# Reading a minibinder's interface with a protein-tyrosine-phosphatase

A methionine sits between a glycine and a phenylalanine in a loop of this protein-tyrosine-phosphatase, a greasy spot in a site rich in charged residues. Facing it is a 66-residue minibinder with a long opening loop and two helices.

Target sequence: MPEMIDMHCHIIPGVDDGARTKKDVRELLLMEYKSGVRHIVMTPHYRKGMFEPTEQLVKKRADYVRREIETLGIDMKVHLGCEYHANSEMVKEFTENKRFRMNGGKFVLVEFSSRHNFVQIRNWIYELVKAGFRPIIAHVERYRAVVDKKALVEELIELGAWIQVDAGALLGEQGWKLKMISRRLLKNEQIHFIGSDAHDSQRRVPNLELCRSYVVKKMGEKYAQELFFGNPQALLKKS

Starting binder: GIWVDNDDDEKGGTFDVGEPWKAMLKKLFKKIKRLKKEGKENSEEYKEALENFEDLLPHYKALLRQ

Backbone model:
């Protein structure tokens, strides 16, 4: 079974709309491990006015996840990140080191709202890159302002953005429209990361194994290896 | 803020987020009402508060049904 890295997972308990119980954490870890995942970048939401867990709380609950791994006796590593909801303070907060970067490196996972247009998204990507960060656009398939045209996605990539698609979108678990959009992105080779965006063990589950099989069938083993392992290895480097 | 460490993380096997969500919804509602009364319905501050309230409310309602 090929090793995978899940770079988008809401497994830290009680800090956002993801994991809530010790059982949630345990089941998420076991599902990821059985699928071949050996590294998880844990990406709790930070969303001003909605999800504002303190860094102390996030670190404390991340340590709980590490202790559960030891209890389970599985060979799993977890790394601290953040799914940051873009706002006017975003670039300043990352520059001042007030929010978690992906594994403490230069990559930052960013999401947008449906009210944000292409110009706003592009400007934030530009400012993040200018400030020395490597922005990853979370679940890009959800942003019609971006994915409506191949050329718009290409423009953001040329500017320095990295593209993450949810495995559930490719699998059709998030509806027909997101399936069509995400599969077009895959065909166009405009995807750098596939993450689970897992929140629990029941509705929004880890699903990378099934998704990887689909990508192998459609794009080949070499490309699947890049999306599920090779590219996310860069996140595990702290410099 | 409402996410500060004043919980017992490991007691009872649950990490409760319901109380912070309830408090955040109340804060958002008050902010929305204030900004509307001030005639600031077109401001970015109002739009952001309304969007956060609308996005958080279903999560809190789903929590209450458990």
């Amino acid at each position: 079974m090929p090793e995978m890295i899940d770079m988008h997972c809401h497994i830290i308990p009680g800090v956002d709309d993801g994991a809530r119980t010790k059982k949630d954490v345990r089941e998420l870890l076991l599902m990821e491990y059985k699928s071949g995942v050996r590294h998880i970048v844990m990406t709790p939401h930070y969303r001003k006015g909605m999800f504002e867990p303190t860094e102390q709380l996030v670190k404390k609950r991340a340590d709980y996840v590490r202790r559960e791994i030891e209890t389970l006796g599985i060979d799993m590593k977890v790394h601290l990140g953040c799914e940051y909801h873009a706002n006017s303070e975003m670039v300043k907060e990352f520059t001042e080191n007030k929010r978690f970067r992906m594994n403490g490196g230069k990559f930052v996972l960013v999401e947008f709202s449906s009210r944000h247009n292409f110009v706003q998204i592009r400007n934030w990507i530009y400012e993040l890159v200018k400030a020395g960060f490597r922005p990853i656009i979370a679940h890009v398939e959800r942003y019609r302002a971006v994915v409506d045209k191949k050329a718009l996605v290409e423009e953001l990539i040329e500017l320095g953005a990295w593209i993450q698609v949810d495995a559930g979108a490719l699998l059709g678990e998030q509806g027909w429209k997101l399936k069509m959009i995400s599969r077009r992105l895959l065909k166009n080779e405009q995807i750098h990361f596939i993450g689970s965006d897992a929140h629990d063990s029941q509705r929004r589950v880890p699903n990378l194994e099934l998704c990887r099989s689909y990508v192998v069938k459609k794009m080949g083993e070499k490309y699947a290896q890049e999306l599920f392992f090779g590219n996310p290895q860069a996140l595990l480097k702290k410099s | 803020g409402i996410w500060v460490d004043n919980d017992d993380d490991e007691k009872g096997g649950t990490f409760d987020v319901g109380e912070p969500w309830k408090a955040m919804l109340k804060k958002l509602f008050k902010k929305i009402k204030r900004l509307k009364k001030e005639g600031k319905e077109n401001s970015e501050e109002y739009k952001e508060a309304l969007e956060n309230f609308e996005d958080l409310l279903p999560h809190y309602k789903a929590l209450l049904r458990q």

Every structure and outcome here is computed, not measured. Each candidate adds mutations to the best design so far, and residues belong to the binder unless marked as the target's.

## M24Q

Q: True or false: M24Q costs the binder some of its predicted binding.

A: False; predicted binding rises sharply. In helix 1, glutamine rests against target G49 and M50 just as methionine does, while V17 loses touch with target R20. These contacts don't explain the gain, though a polar amide may suit the edge of the target loop. M24Q is carried forward.

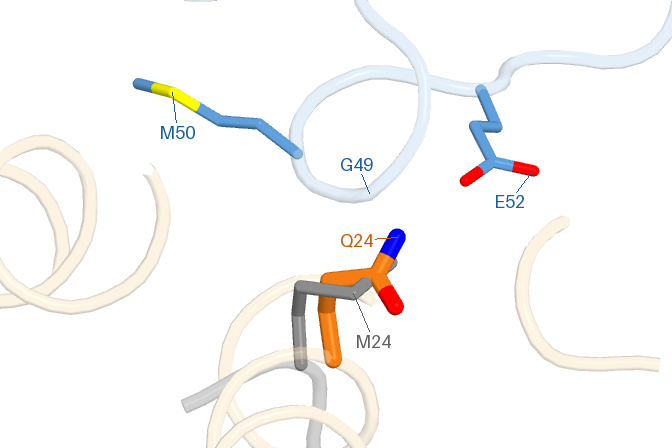
M24Q, with the old side chain gray, the new one orange, and target G49, M50 and E52 blue. Only one of the repeated predictions is pictured each time, with dashes for its possible hydrogen bonds; the text follows the consensus of the predictions, so the two can differ.

## E44K

Q: I'm deciding whether to order E44K. Does it bind better or worse than the best design so far?

A: Far worse, by prediction. E44 in helix 2 forms a salt bridge with target R115, and with lysine the binder cannot be placed reliably. Reversing the charge probably turns attraction into repulsion. E44 stays.

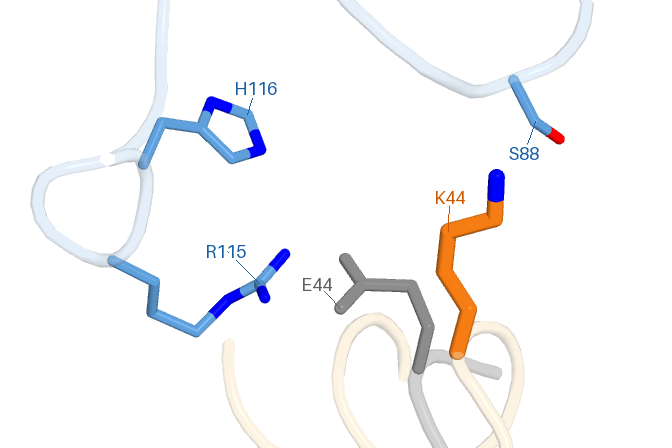
E44K laid onto the earlier pose, near target S88, R115 and H116.

## W21R

Q: Could you let me know whether W21R tends to improve or spoil binding?

A: It is predicted to spoil it badly. W21 in helix 1 lies against target D17 and F51, whereas the arginine candidate has no dependable binding position. A flexible, charged chain is probably a poor substitute for a ring beside target F51. W21 stays.

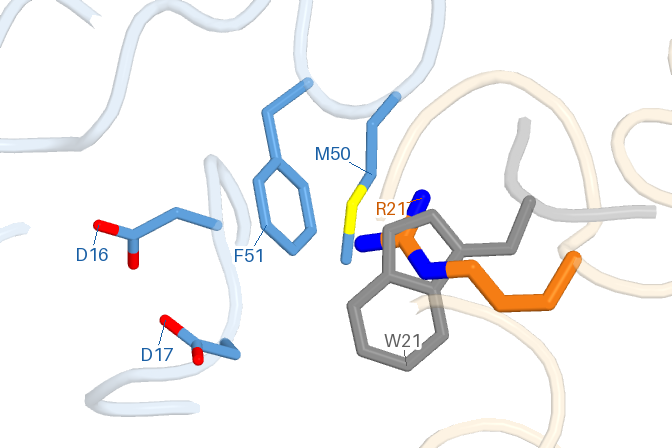
W21R beside target D16, D17, M50 and F51.

## H59Y

Q: Tell me whether H59Y leaves binding better or worse.

A: Worse, as modelled. H59 in helix 2 leans on target D17. Tyrosine keeps that contact, adds a hydrogen bond to it and reaches target M50 and F51. The added contacts don't explain the loss, though the larger ring may crowd this spot. The mutation is dropped.

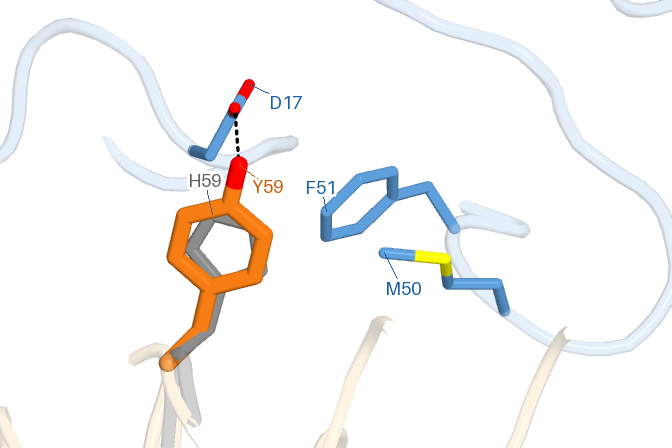
H59Y beside target D17, M50 and F51.

## W21Y, L28N and R65A

Q: True or false: W21Y, L28N and R65A together weaken binding.

A: False; predicted binding is retained. Y21 keeps target F51 but loses target D17, N28 gains a hydrogen bond to the target G49 backbone, and position 65 has no lasting contact either way. Elsewhere, H59 gains a hydrogen bond to target D17 and N52 leaves target M50. Gains and losses may cancel. The candidate is set aside.

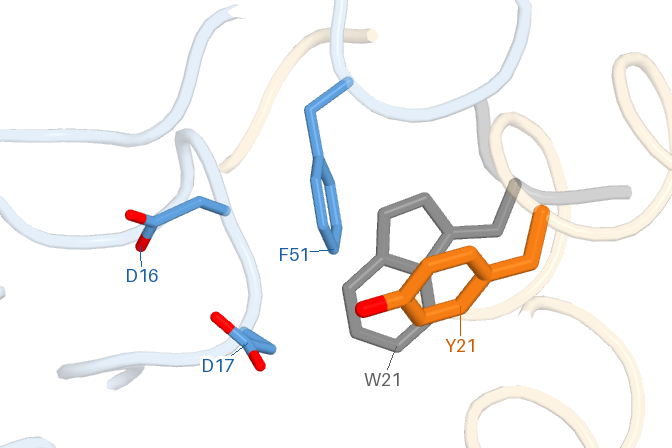
W21Y beside target D16, D17 and F51.

## E41T

Q: If I order E41T, should I expect better or worse binding?

A: Neither; expect about the same. This loop position makes no sustained contact with the target as either residue. E41 stays.

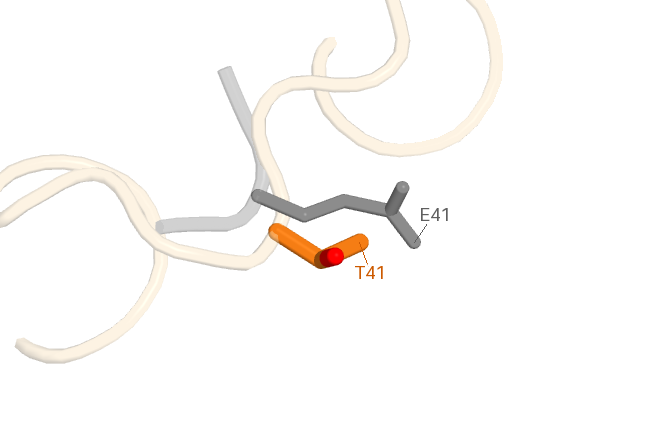
E41T, with no target residue close enough to draw.

## T14V

Q: Would you say T14V improves or spoils binding?

A: It seems to do neither in the prediction. Both side chains only graze target R20 and T21 from the opening loop, so the threonine hydroxyl appears dispensable. T14 stays.

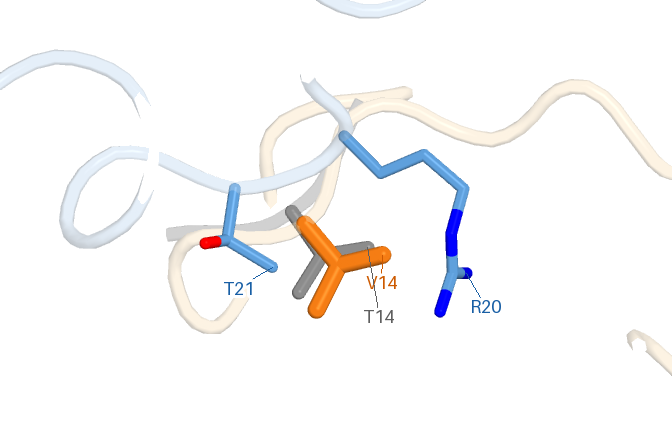
T14V near target R20 and T21.

## D5E, D8N and E44D

Q: Tell me whether D5E, D8N and E44D leave binding better or worse.

A: Worse, by computation. Loop residue 5 loses its packing and salt bridge with target K60, while position 8 remains disengaged. The shorter D44 only brushes target R115, losing that bridge too. Side-chain length may matter alongside charge, but no single mutation can be blamed. None is kept.

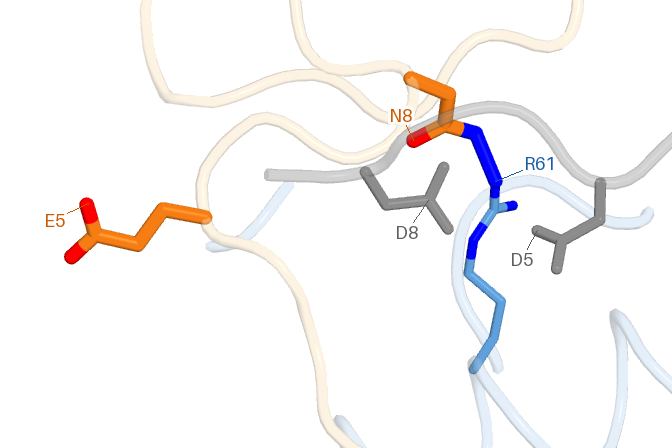
D5E and D8N near target R61, with the old binder laid onto the new pose.

## G13Y, Q24R and E44K

Q: True or false: combining G13Y, Q24R and E44K costs binding.

A: True; much of the predicted binding is lost. Beforehand, G13 shares a backbone hydrogen bond with target K22, Q24 meets target G49 and M50, and E44 pairs with target R115. Afterwards, no trustworthy arrangement emerges. E44K is very damaging alone, so the other two cannot be judged. All are dropped.

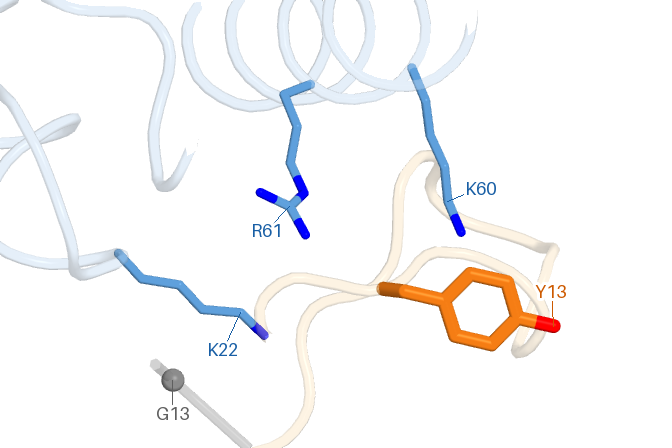
G13Y laid onto the earlier pose, near target K22, K60 and R61.

## L28N, H59L and A62R

Q: I'm considering ordering L28N, H59L and A62R together. Is binding better or worse?

A: Better; predicted binding improves. Where L28 skims target G49, N28 hydrogen-bonds to its backbone. L59 trades histidine's packing against target D17 for light contact with target D17, M50 and F51, and N52 leaves target M50. Position 62, previously free, brings a positive charge near target R203, normally unfavorable.

The new hydrogen bond also appears in an earlier, neutral candidate, so it cannot simply take the credit. All three mutations are carried forward.

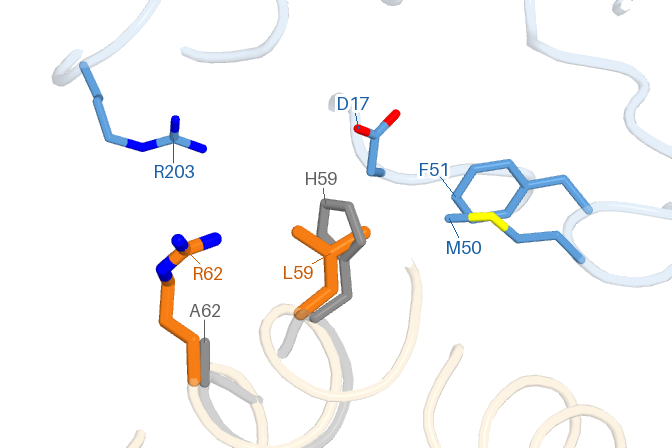
H59L and A62R with target D17, M50, F51 and R203.

## G1S, F29K and N42K

Q: Please let me know whether G1S, F29K and N42K improve or spoil binding.

A: Neither, the prediction suggests. S1 newly grazes target E52 and T54, while positions 29 and 42 remain unengaged. E10 gains contacts with target K22, Y64 and R67, without evident benefit. None is kept.

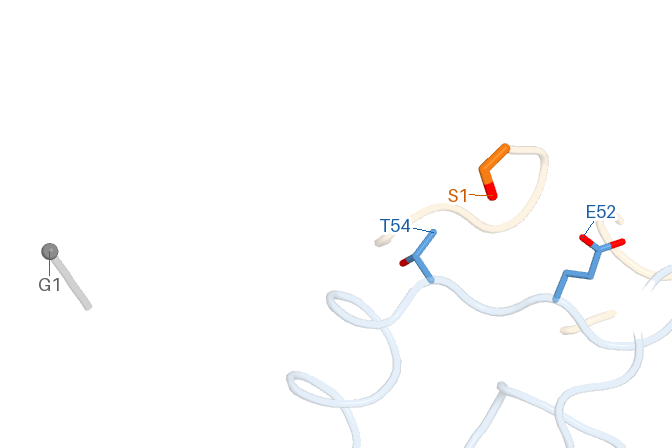
G1S near target E52 and T54, with the old binder laid onto the new pose.

## E51F

Q: Tell me whether E51F binds better or worse than the best design so far.

A: Far worse, as predicted. E51 in helix 2 hydrogen-bonds to target S113 and forms a salt bridge with target R115. Phenylalanine can do neither, which likely explains why the candidate finds no convincing fit. E51 stays.

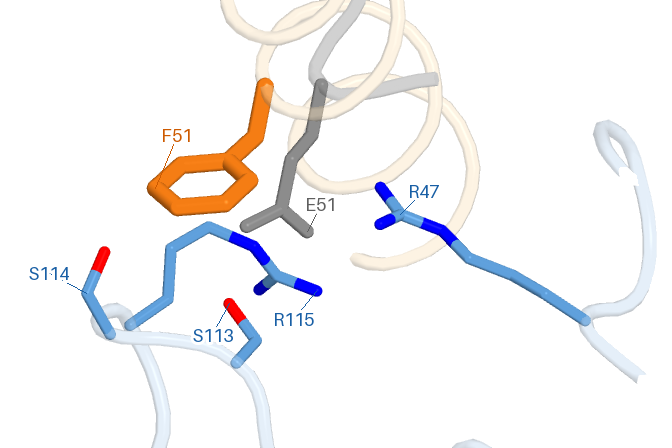
E51F laid onto the earlier pose, near target R47, S113, S114 and R115.

## L35G, K47L and K61Q

Q: True or false: L35G, K47L and K61Q together reduce binding.

A: False; modelled binding holds. K47 in helix 2 lies against target R115 and leucine only brushes it, suggesting this packing matters little. Positions 35 and 61 have no persistent target partner before or after. None is kept.

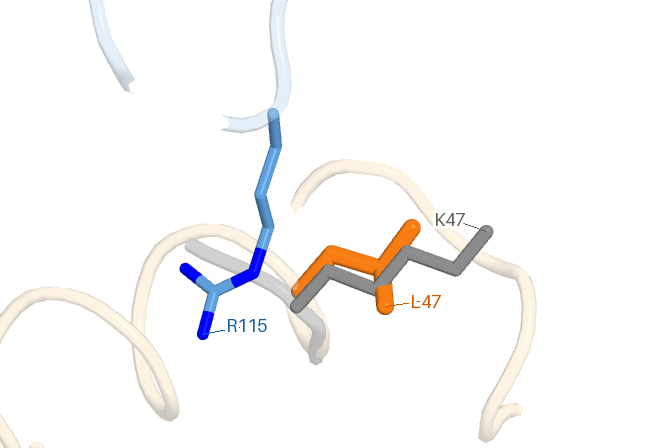
K47L beside target R115.

## V17E

Q: Before I order V17E, does it bind better or worse?

A: Worse; predicted binding drops. V17 in the opening loop nestles against target G14, and glutamate loses that contact. A charged group probably prefers water to this spot. V17 stays.

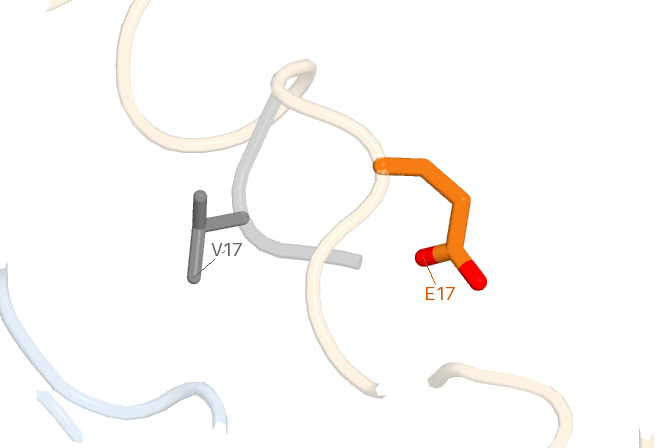
V17E, with the old binder laid onto the new pose and no target residue close enough to draw.

## K22A, L35G and K47L

Q: Could you say whether K22A, L35G and K47L improve or spoil binding?

A: They seem to do neither, as computed. Binder positions 22 and 35 in helix 1 remain unengaged, and this time L47 rests on target R115 as lysine does. None is kept.

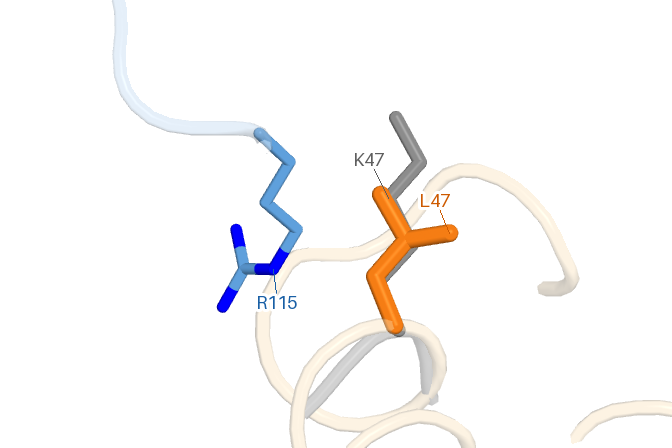
K47L next to target R115.

## G1S

Q: Tell me whether G1S alone leaves binding better or worse.

A: Neither; predicted binding looks about equal. The tip of the chain holds no stable target contact as glycine or serine. G1 stays.

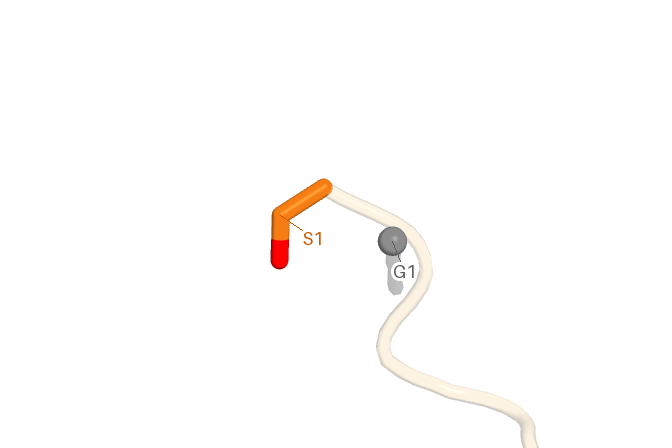
G1S, with the old binder laid onto the new pose and no target residue near enough to draw.

## L56F

Q: True or false: L56F costs the binder some binding.

A: True, and the predicted loss is large. L56 in helix 2 sits against target M50, and phenylalanine also reaches target D17, R47 and F51. W21 and L25 gain contact with target M50, and D9 pairs with target R67. However, W21 loses target D17, Q24 loses a hydrogen bond it now has to target E52, and E44 loses its bridge to target R115. The bulkier ring plausibly shifts the binder away from more useful contacts. L56 stays.

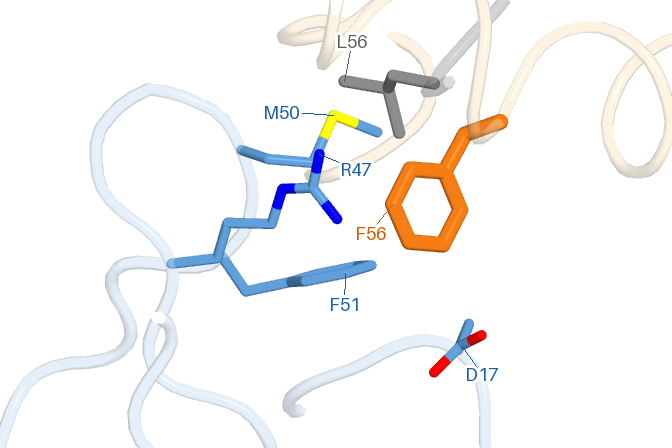
L56F among target D17, R47, M50 and F51.

## G1S, T14V and E54Q

Q: I'm weighing an order for G1S, T14V and E54Q together. Is binding better or worse?

A: Neither; it is predicted to be about the same. S1 picks up faint contact with target E52 and T54, position 14 still skims target R20 and T21, and position 54 in helix 2 stays unengaged. None is kept.

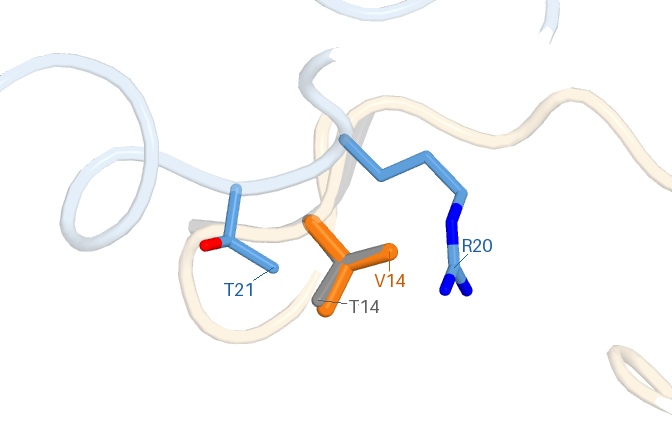
T14V beside target R20 and T21.

## What this target wants

The best design overall carries M24Q, L28N, H59L and A62R. Its interface is confidently modelled, and it is predicted to bind far better than the start.

Final binder: GIWVDNDDDEKGGTFDVGEPWKAQLKKNFKKIKRLKKEGKENSEEYKEALENFEDLLPLYKRLLRQ

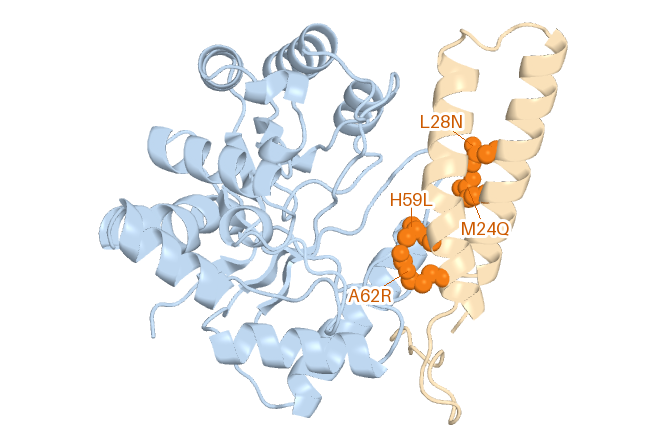
The final complex, with the target pale blue, the binder pale orange and side chains that differ from the start as orange spheres.

Around target G49, M50 and F51, the predictions favor glutamine at binder position 24, an aromatic ring at 21 and leucine at 56, with N28, L59 and R62 favored as a set. Facing target R115, they favor glutamates at 44 and 51, and against target G14, a small nonpolar residue such as valine at 17. F15 spans target P13, R20 and Y64, among others, while N52 and D55 hold target R47, though these three binder positions are untested.

The predictions argue against reversing the charge at 44, replacing the acid at 51 with a nonpolar ring, or putting glutamate at 17 or arginine at 21. They also disfavor larger rings at 56 and 59, even though those rings touch more of the target.